# Side-chain swaps in a nanobody against a Phoxinus phoxinus CARD protein

The target is a CARD domain-containing protein from Phoxinus phoxinus.

Target sequence: MSSFEGQFVDRNRAALIQRVTSVMPIADELQNKGMINPETYAEIRAEKTNPQKMRKLFEALDAGGHRVKHDFYYALKNHELYLFKDLGGK

Starting nanobody, numbered sequentially along the chain: DVQLVESGGGLVQPGGSLRLSCAYSGSLTGRVIMDWYRQAPGKERELVAGILFKVGSNADSTNYADSVKGRFTISRDSAKNTVYLQMNSLKPEDTAVYYCNAWVVKEYDVDDYWGQGTQVTVSS

Co-folded model of the target and the binder:
């Protein structure tokens, strides 16, 4: 069953892809928690634009499911607070 | 609890200026967003400007709606526990009730506070 955090991430996919700029700080936090592996982290880092980085990150979120999306939600709150508020996060 | 009191609204001619104040009482801690919203009759409440800061820091981040960029400036005075909205080159479409909002960030929650609003009327 999806959590509030996972549902937020899924419903805001397009907005997150287009608007997140602090992608690497978020990816750093997820890697530190073991939520994305070093290979995935390197793929995200290699992309040239923030939307492309976010598309790569979403591949990992989709594969990792609820737990990875939960940690992404709180990483987003830490690093993109205005966006998080605007999209209805708590 | 935190209380917010807006002031500085009033009647002004087109092209004029006003400065709104949002005084907050109580202790703020951690990361805070202070926003100004406005709501004209028959319209949805909309974000006008916001300021993100960490209590005890001088590094602020600001945000503006496209319709007010270049005309409005948000600032704060931490010594006075007050956030300001300087509104220049006012237009009739800026007429609205302006609300101050404080969002006090906690690890797994937020505290959300609203003022009562102050009326701004731009009219000949």
């Amino acid at each position: 069953m999806s959590s509030f955090e996972g549902q937020f991430v899924d419903r805001n996919r397009a907005a997150l892809i287009q608007r997140v700029t602090s992608v690497m700080p978020i990816a750093d936090e997820l890697q530190n928690k073991g939520m994305i592996n070093p290979e995935t982290y390197a793929e995200i880092r290699a992309e040239k634009t923030n939307p492309q980085k976010m598309r790569k990150l979403f591949e990992a979120l989709d594969a990792g499911g609820h737990r990875v999306k939960h940690d992404f939600y709180y990483a987003l709150k830490n690093h993109e607070l205005y966006l998080f508020k605007d999209l209805g996060g708590k | 609890d935190v209380q917010l009191v807006e002031s500085g609204g009033g009647l002004v001619q087109p092209g004029g200026s006003l400065r709104l104040s949002c005084a907050y009482s109580g202790s703020l801690t951690g990361r805070v967003i202070m926003d100004w919203y406005r709501q004209a009759p028959g319209k949805e409440r909309e974000l006008v400007a916001g300021i993100l800061f960490k209590v005890g820091s001088n590094a602020d981040s600001t945000n503006y709606a496209d319709s007010v960029k270049g005309r409005f400036t948000i600032s704060r005075d931490s010594a006075k526990n007050t956030v300001y909205l300087q509104m220049n080159s006012l237009k009739p479409e800026d007429t609205a009730v302006y609300y101050c909002n404080a969002w006090v960030v906690k690890e797994y929650d937020v505290d959300d506070y609203w003022g009562q609003g102050t009326q701004v009327t731009v009219s000949s």

All structures and binding effects here are computed, and none has been tested by experiment.

Variant 1. We apply p.Asp35Ser and p.Gly50Asn to the starting nanobody, our first reference. Asp35 in CDR1 forms a salt bridge with target Lys85, and the backbone of Gly50 in CDR2 hydrogen-bonds to target Tyr82. With these swaps, the modeled complex seems much more loosely bound. No reliable placement emerges, so the reference stays. Serine cannot supply the negative charge, and asparagine may crowd a spot where glycine fits.

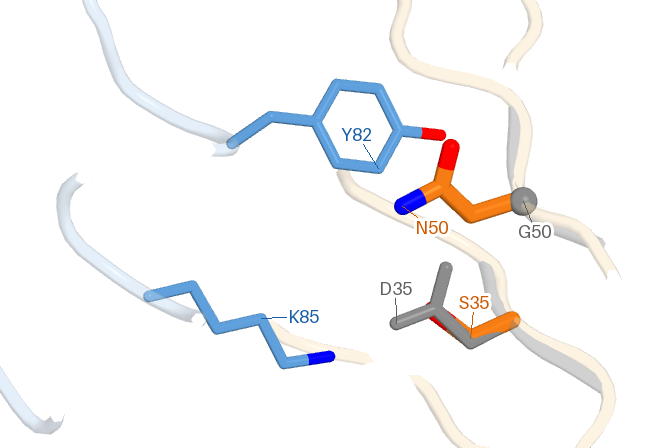
The p.Asp35Ser and p.Gly50Asn swaps near target Tyr82 and Lys85, with old side chains gray, new ones orange and target residues blue. Each close-up shows one of several predicted models, with close polar atoms joined by dashes; the description keeps to bonds found in a majority of the models.

Variant 2. Next come p.Ile33Tyr in CDR1 and p.Leu52Tyr in CDR2. Both original residues rest against target Leu81 and Tyr82, and Ile33 also meets Lys85. The predicted effect is to reduce binding relative to the reference. The nanobody docks differently: Tyr33 contacts target Met35 and hydrogen-bonds to Arg67 and Asp71, while Tyr52 meets Arg67 and His70. Two aromatic rings may be too bulky for the original patch.

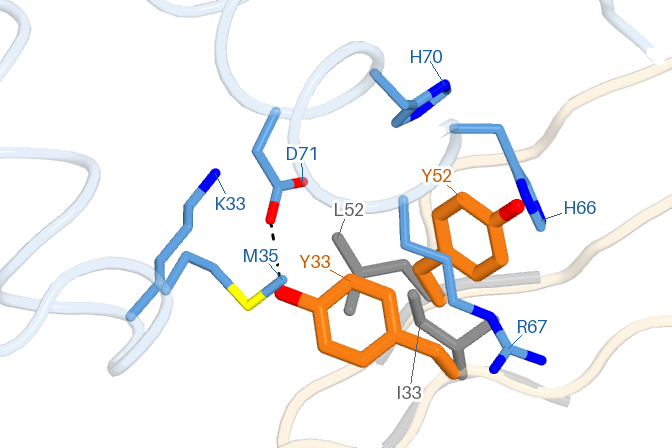
The p.Ile33Tyr and p.Leu52Tyr swaps with target Lys33, Met35, His66, Arg67, His70 and Asp71.

Variant 3. The swaps p.Ile33Gly and p.Gly50Asp change two neighbors of target Tyr82, one touching it by side chain and one by backbone. If we introduce them, we can expect far looser binding. The model cannot settle on an orientation. Glycine removes the nonpolar surface that covers target Leu81, and aspartate may put a charge where it is hard to hydrate.

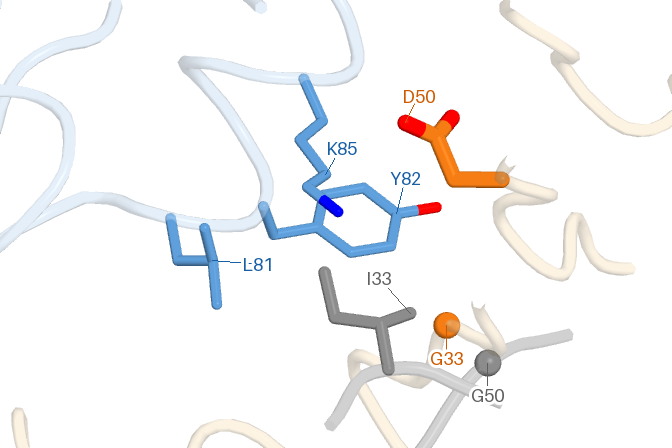
The p.Ile33Gly and p.Gly50Asp swaps with target Leu81, Tyr82 and Lys85.

Variant 4. In CDR3, p.Asn101Thr replaces a hydrogen-bond partner of target Lys85, and p.Val110Arg replaces a residue lying against target Lys90. This yields a binder predicted to grip less firmly than the reference. In an altered pose, Thr101 has no lasting contact, and Arg110 hydrogen-bonds to target Gln31 and leans on Pro38. Arginine may be unwelcome near the lysines of the original site.

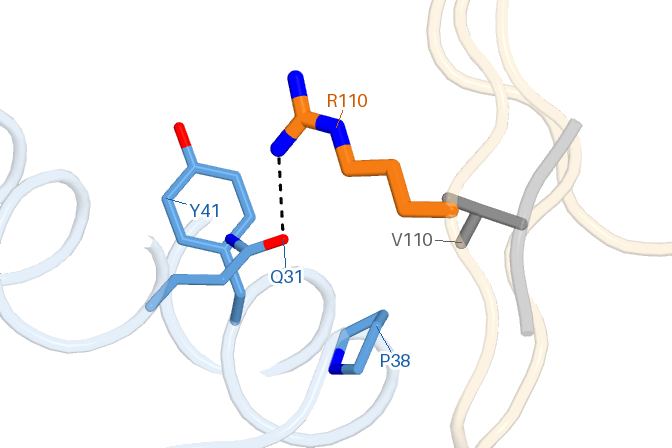
The p.Val110Arg swap with target Gln31, Pro38 and Tyr41.

Variant 5. We pair p.Ile33Leu with p.Glu107Asn. Ile33 sits against target Leu81, Tyr82 and Lys85, whereas Glu107 in CDR3 only grazes target Tyr74 and Lys77. Predicted binding trails that of the reference by a wide margin, and the docking is uncertain. Leucine branches differently from isoleucine and may fit less well, but losing a negative charge near target Lys77 could also matter.

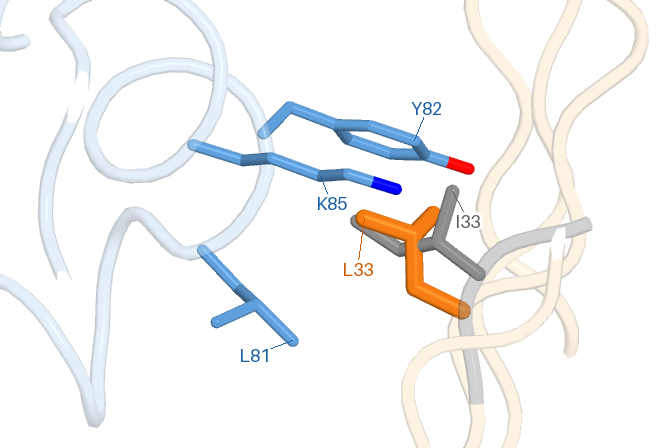
The p.Ile33Leu swap with target Leu81, Tyr82 and Lys85.

Variant 6. Here p.Asp35Thr and p.Asp109Asn neutralize two acids. Asp35 pairs with target Lys85, and Asp109 in CDR3 bonds to target Lys77 through its backbone. The modeled association seems to deteriorate. Asn109 keeps the backbone bond, but Thr35 only brushes Lys85. Although nanobody Tyr37 and Ser61 gain hydrogen bonds to target Lys85 and Tyr82, respectively, these probably do not repay the lost salt bridge.

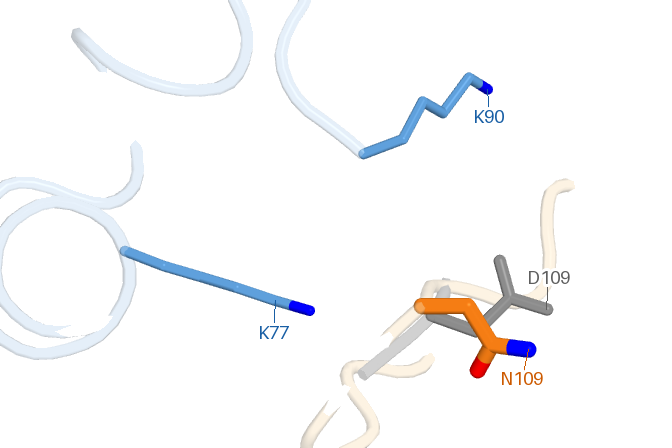
The p.Asp109Asn swap with target Lys77 and Lys90.

Variant 7. The CDR3 swaps p.Tyr108Phe and p.Val110Leu alter residues that lean on target Tyr74 and Lys90, respectively. With them, the computed complex seems far more loosely bound. It has no trustworthy geometry, so contacts cannot explain the result. Both swaps make the loop more hydrophobic, which may suit this lysine-bearing edge of the site poorly.

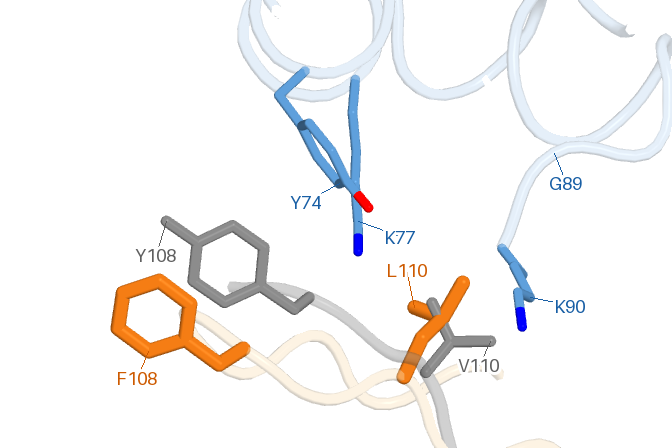
The p.Tyr108Phe and p.Val110Leu swaps with target Tyr74, Lys77, Gly89 and Lys90.

Variant 8. We try p.Trp103Leu and p.Val105Asp, also in CDR3. Trp103 spans target Leu81, Phe84, Lys85 and Gly89, and Val105 adds to the cover over Leu81. The expected effect is to reduce binding sharply relative to the reference. The nanobody finds no clear seat. Leucine probably cannot match the broad tryptophan ring, and aspartate brings a charge to a nonpolar contact.

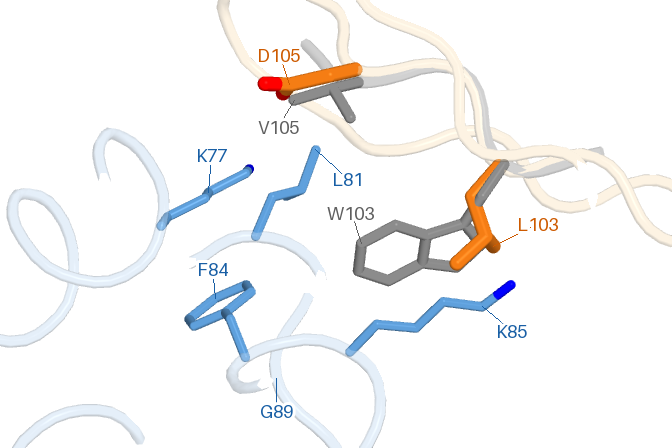
The p.Trp103Leu and p.Val105Asp swaps with target Lys77, Leu81, Phe84, Lys85 and Gly89.

Variant 9. This variant combines p.Arg31Ile and p.Gly50Val. Arg31 in CDR1 hydrogen-bonds to the backbone of target Lys77 and Asn78 and lies along Asn78 and Leu81, while Gly50 bonds to target Tyr82. If we introduce both, we should see much looser predicted binding. The placement is unresolved. An isoleucine side chain cannot donate arginine's hydrogen bonds, and valine may add crowding near Tyr82.

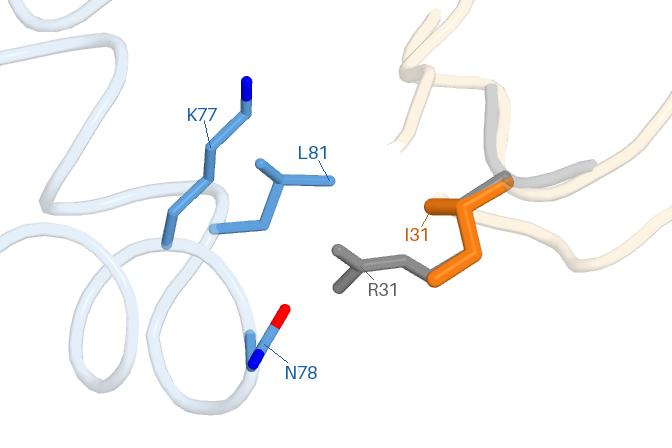
The p.Arg31Ile swap with target Lys77, Asn78 and Leu81.

Variant 10. Now p.Gly50Val accompanies p.Trp103Gln, changing the backbone partner of target Tyr82 and the ring over target Leu81, Phe84, Lys85 and Gly89. This yields a binder expected to grip less firmly than the reference. The pose shifts, Val50 makes no consistent contact, and Gln103 reaches only Leu81. A narrow, polar side chain seems a poor substitute for the ring.

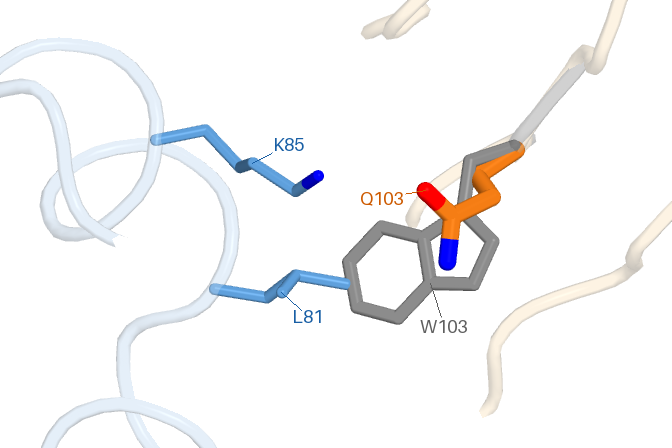
The p.Trp103Gln swap with target Leu81 and Lys85.

Variant 11. The swaps p.Arg31Thr and p.Val105Ile affect two residues flanking target Leu81, with Arg31 also bonding to the target backbone. Modeled binding falls well behind that of the reference, and no dependable complex appears. Threonine is probably too short to reach those backbone atoms, though the extra carbon at position 105 cannot be ruled out as a cause.

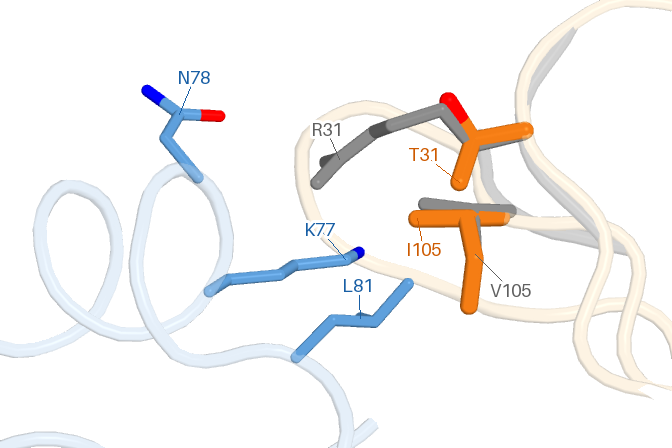
The p.Arg31Thr and p.Val105Ile swaps with target Lys77, Asn78 and Leu81.

Variant 12. We make p.Lys106Leu and p.Val110Thr in CDR3. The backbone of Lys106 bonds to target Lys77, and Val110 rests on target Lys90. The predicted association seems to weaken. Thr110 gains a hydrogen bond to Lys77, but Leu106 has no persistent contact. Nanobody Tyr108 also leaves target Tyr74, and Asp109 loses its bond to Lys77, suggesting that the loop gives up more than it gains. The starting design remains the reference.

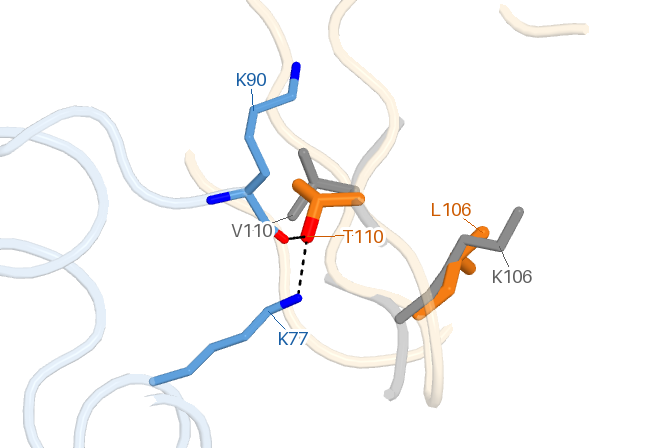
The p.Lys106Leu and p.Val110Thr swaps with target Lys77 and Lys90.

Variant 13. This time p.Lys106Leu joins p.Tyr108Gln, changing a backbone partner of target Lys77 and the ring against target Tyr74. With these swaps, the modeled complex seems more tightly bound, and it becomes the reference. Leu106 again has no lasting contact. Gln108 still touches Tyr74 and adds a backbone hydrogen bond to target Lys77 and a hydrogen bond to Asn78. These may outweigh the contacts lost by nanobody Ile51, Asp109 and Val110 with target Tyr82, Lys77 and Lys90, respectively. Comparison with variant 12 points toward glutamine, though neither swap is tested alone.

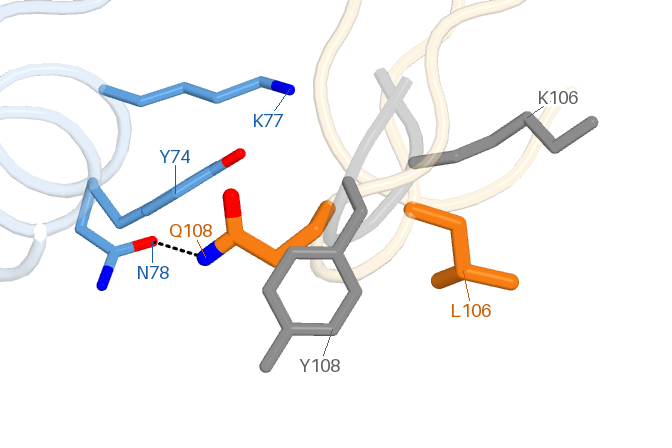
The p.Lys106Leu and p.Tyr108Gln swaps with target Tyr74, Lys77 and Asn78.

Variant 14. On the new reference we place p.Ile33Phe and p.Gln108Phe. Ile33 contacts target Leu81, Tyr82 and Lys85, and Gln108 engages target Tyr74, Lys77 and Asn78. The computed effect is to reduce binding greatly, leaving the orientation undefined. Phenylalanine lacks glutamine's polar amide at position 108 and may be the wrong shape for position 33.

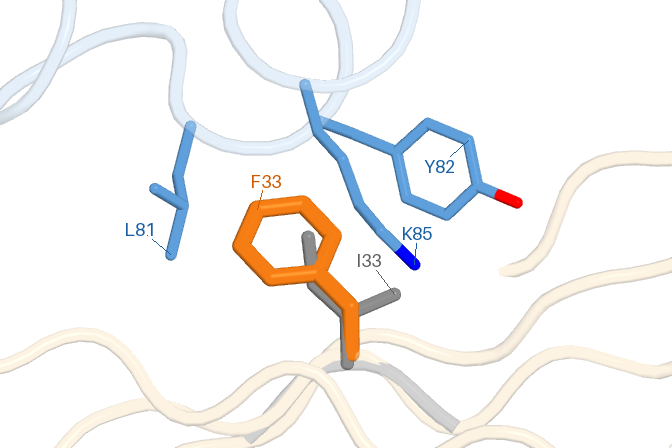
The p.Ile33Phe swap with target Leu81, Tyr82 and Lys85.

Variant 15. The swaps p.Arg31Lys and p.Gln108Tyr replace two residues that each hydrogen-bond to target Lys77 and Asn78. If we introduce them, we can expect far looser binding. The model offers no credible arrangement. Lysine keeps the charge but lacks arginine's flat, multi-donor tip, and restoring tyrosine probably forfeits the bonds glutamine makes.

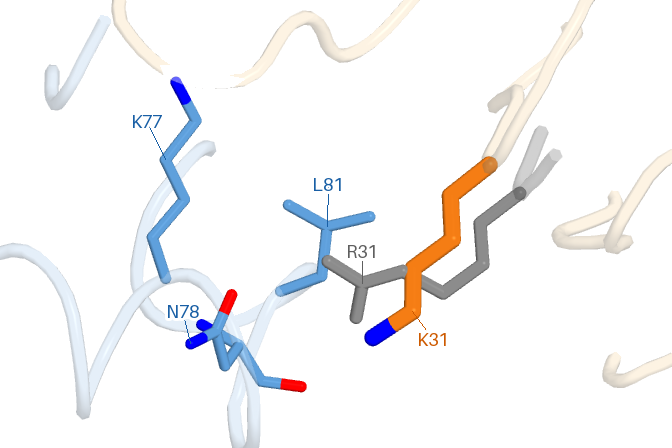
The p.Arg31Lys swap with target Lys77, Asn78 and Leu81.

Variant 16. In CDR1 we test p.Arg31Pro and p.Ile33Val. Both original residues touch target Leu81; Arg31 also holds the target backbone, and Ile33 meets Tyr82 and Lys85. This yields a binder predicted to grip much less firmly than the reference, with no settled position. Proline removes the hydrogen-bond donors and constrains the loop, while valine may leave a small gap.

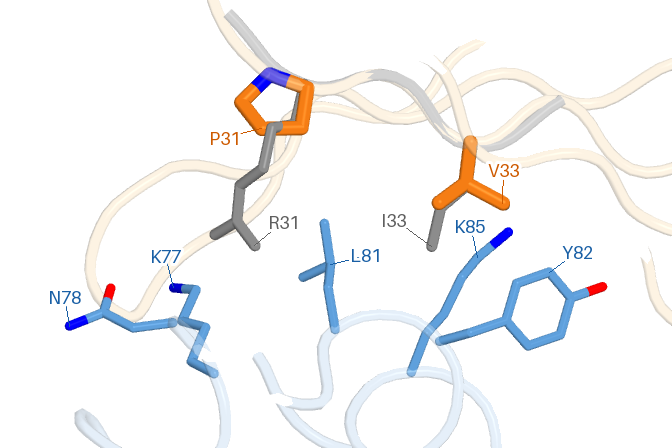
The p.Arg31Pro and p.Ile33Val swaps with target Lys77, Asn78, Leu81, Tyr82 and Lys85.

Variant 17. We add two acids, p.Trp103Asp and p.Val110Asp. Trp103 covers target Leu81, Phe84 and Lys85, while Val110 now only skims target Lys77 and Lys90. Predicted binding lags far behind that of the reference, and the docking is unreliable. Any attraction to the lysines probably cannot replace tryptophan's nonpolar contact.

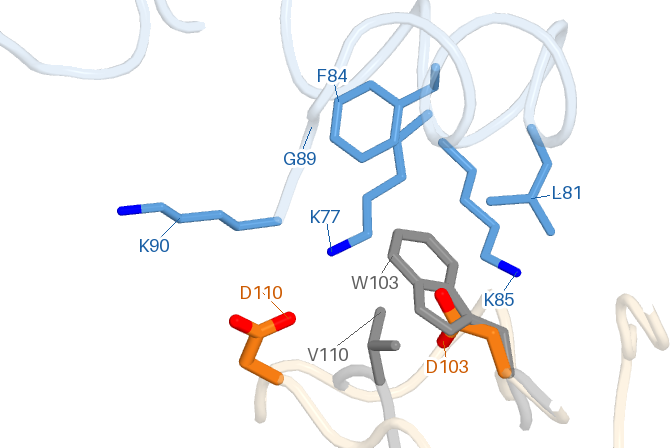
The p.Trp103Asp and p.Val110Asp swaps with target Lys77, Leu81, Phe84, Lys85, Gly89 and Lys90.

Variant 18. We combine p.Phe53Tyr with p.Val110Thr. Phe53 in CDR2 has no regular target contact, and Val110 lightly brushes target Lys77 and Lys90. The modeled association seems to improve, and both swaps are kept. Threonine, similar in shape to valine, offers a hydroxyl and hydrogen-bonds to Lys77. That bond also appears in variant 12, so its value may depend on having Gln108 nearby. Tyr53 still makes no stable contact, but an indirect contribution remains possible.

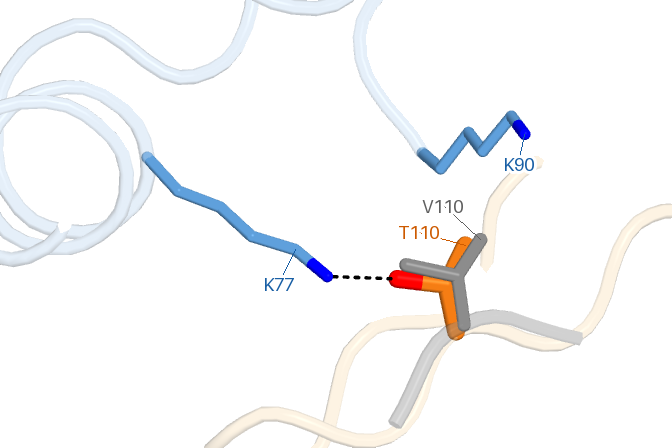
The p.Val110Thr swap with target Lys77 and Lys90.

Variant 18 is the best design overall, carrying p.Phe53Tyr, p.Lys106Leu, p.Tyr108Gln and p.Val110Thr. It is predicted to bind far better than the starting nanobody, although its modeled interface is only moderately certain.

Final sequence: DVQLVESGGGLVQPGGSLRLSCAYSGSLTGRVIMDWYRQAPGKERELVAGILYKVGSNADSTNYADSVKGRFTISRDSAKNTVYLQMNSLKPEDTAVYYCNAWVVLEQDTDDYWGQGTQVTVSS

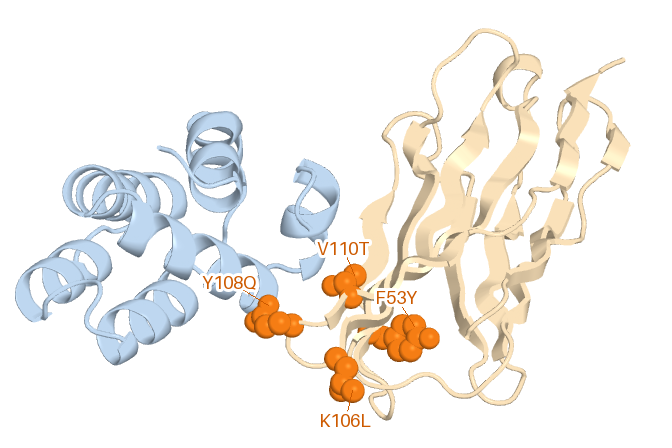
The whole final complex, with the target pale blue, the nanobody pale orange and side chains that differ from the start as orange spheres.

The predictions favor a nonpolar center on the target's helical Leu81, Tyr82 and Phe84. The nanobody supplies it with branched Ile33, Leu52 and Val105 and the broad ring of Trp103, while framework Asn63 also rests against Tyr82. Target Lys85 appears to want an acid and a hydrogen-bond partner, provided by Asp35 and Asn101, and in the final model Asp35 bonds to Tyr82 as well. Target Lys77 and Asn78 favor polar partners: long Arg31 reaching their backbone, Gln108 bonding to both, and Thr110 bonding to Lys77.

Because the swaps come in pairs, the cautions about single positions are inferences. The predictions argue against replacing Arg31, Ile33 or Trp103, even with similar residues, and against neutralizing Asp35 or adding a side chain at Gly50. At nanobody positions 108 and 110, they favor neutral hydrogen-bonding side chains of modest size over aromatic, more hydrophobic or charged ones.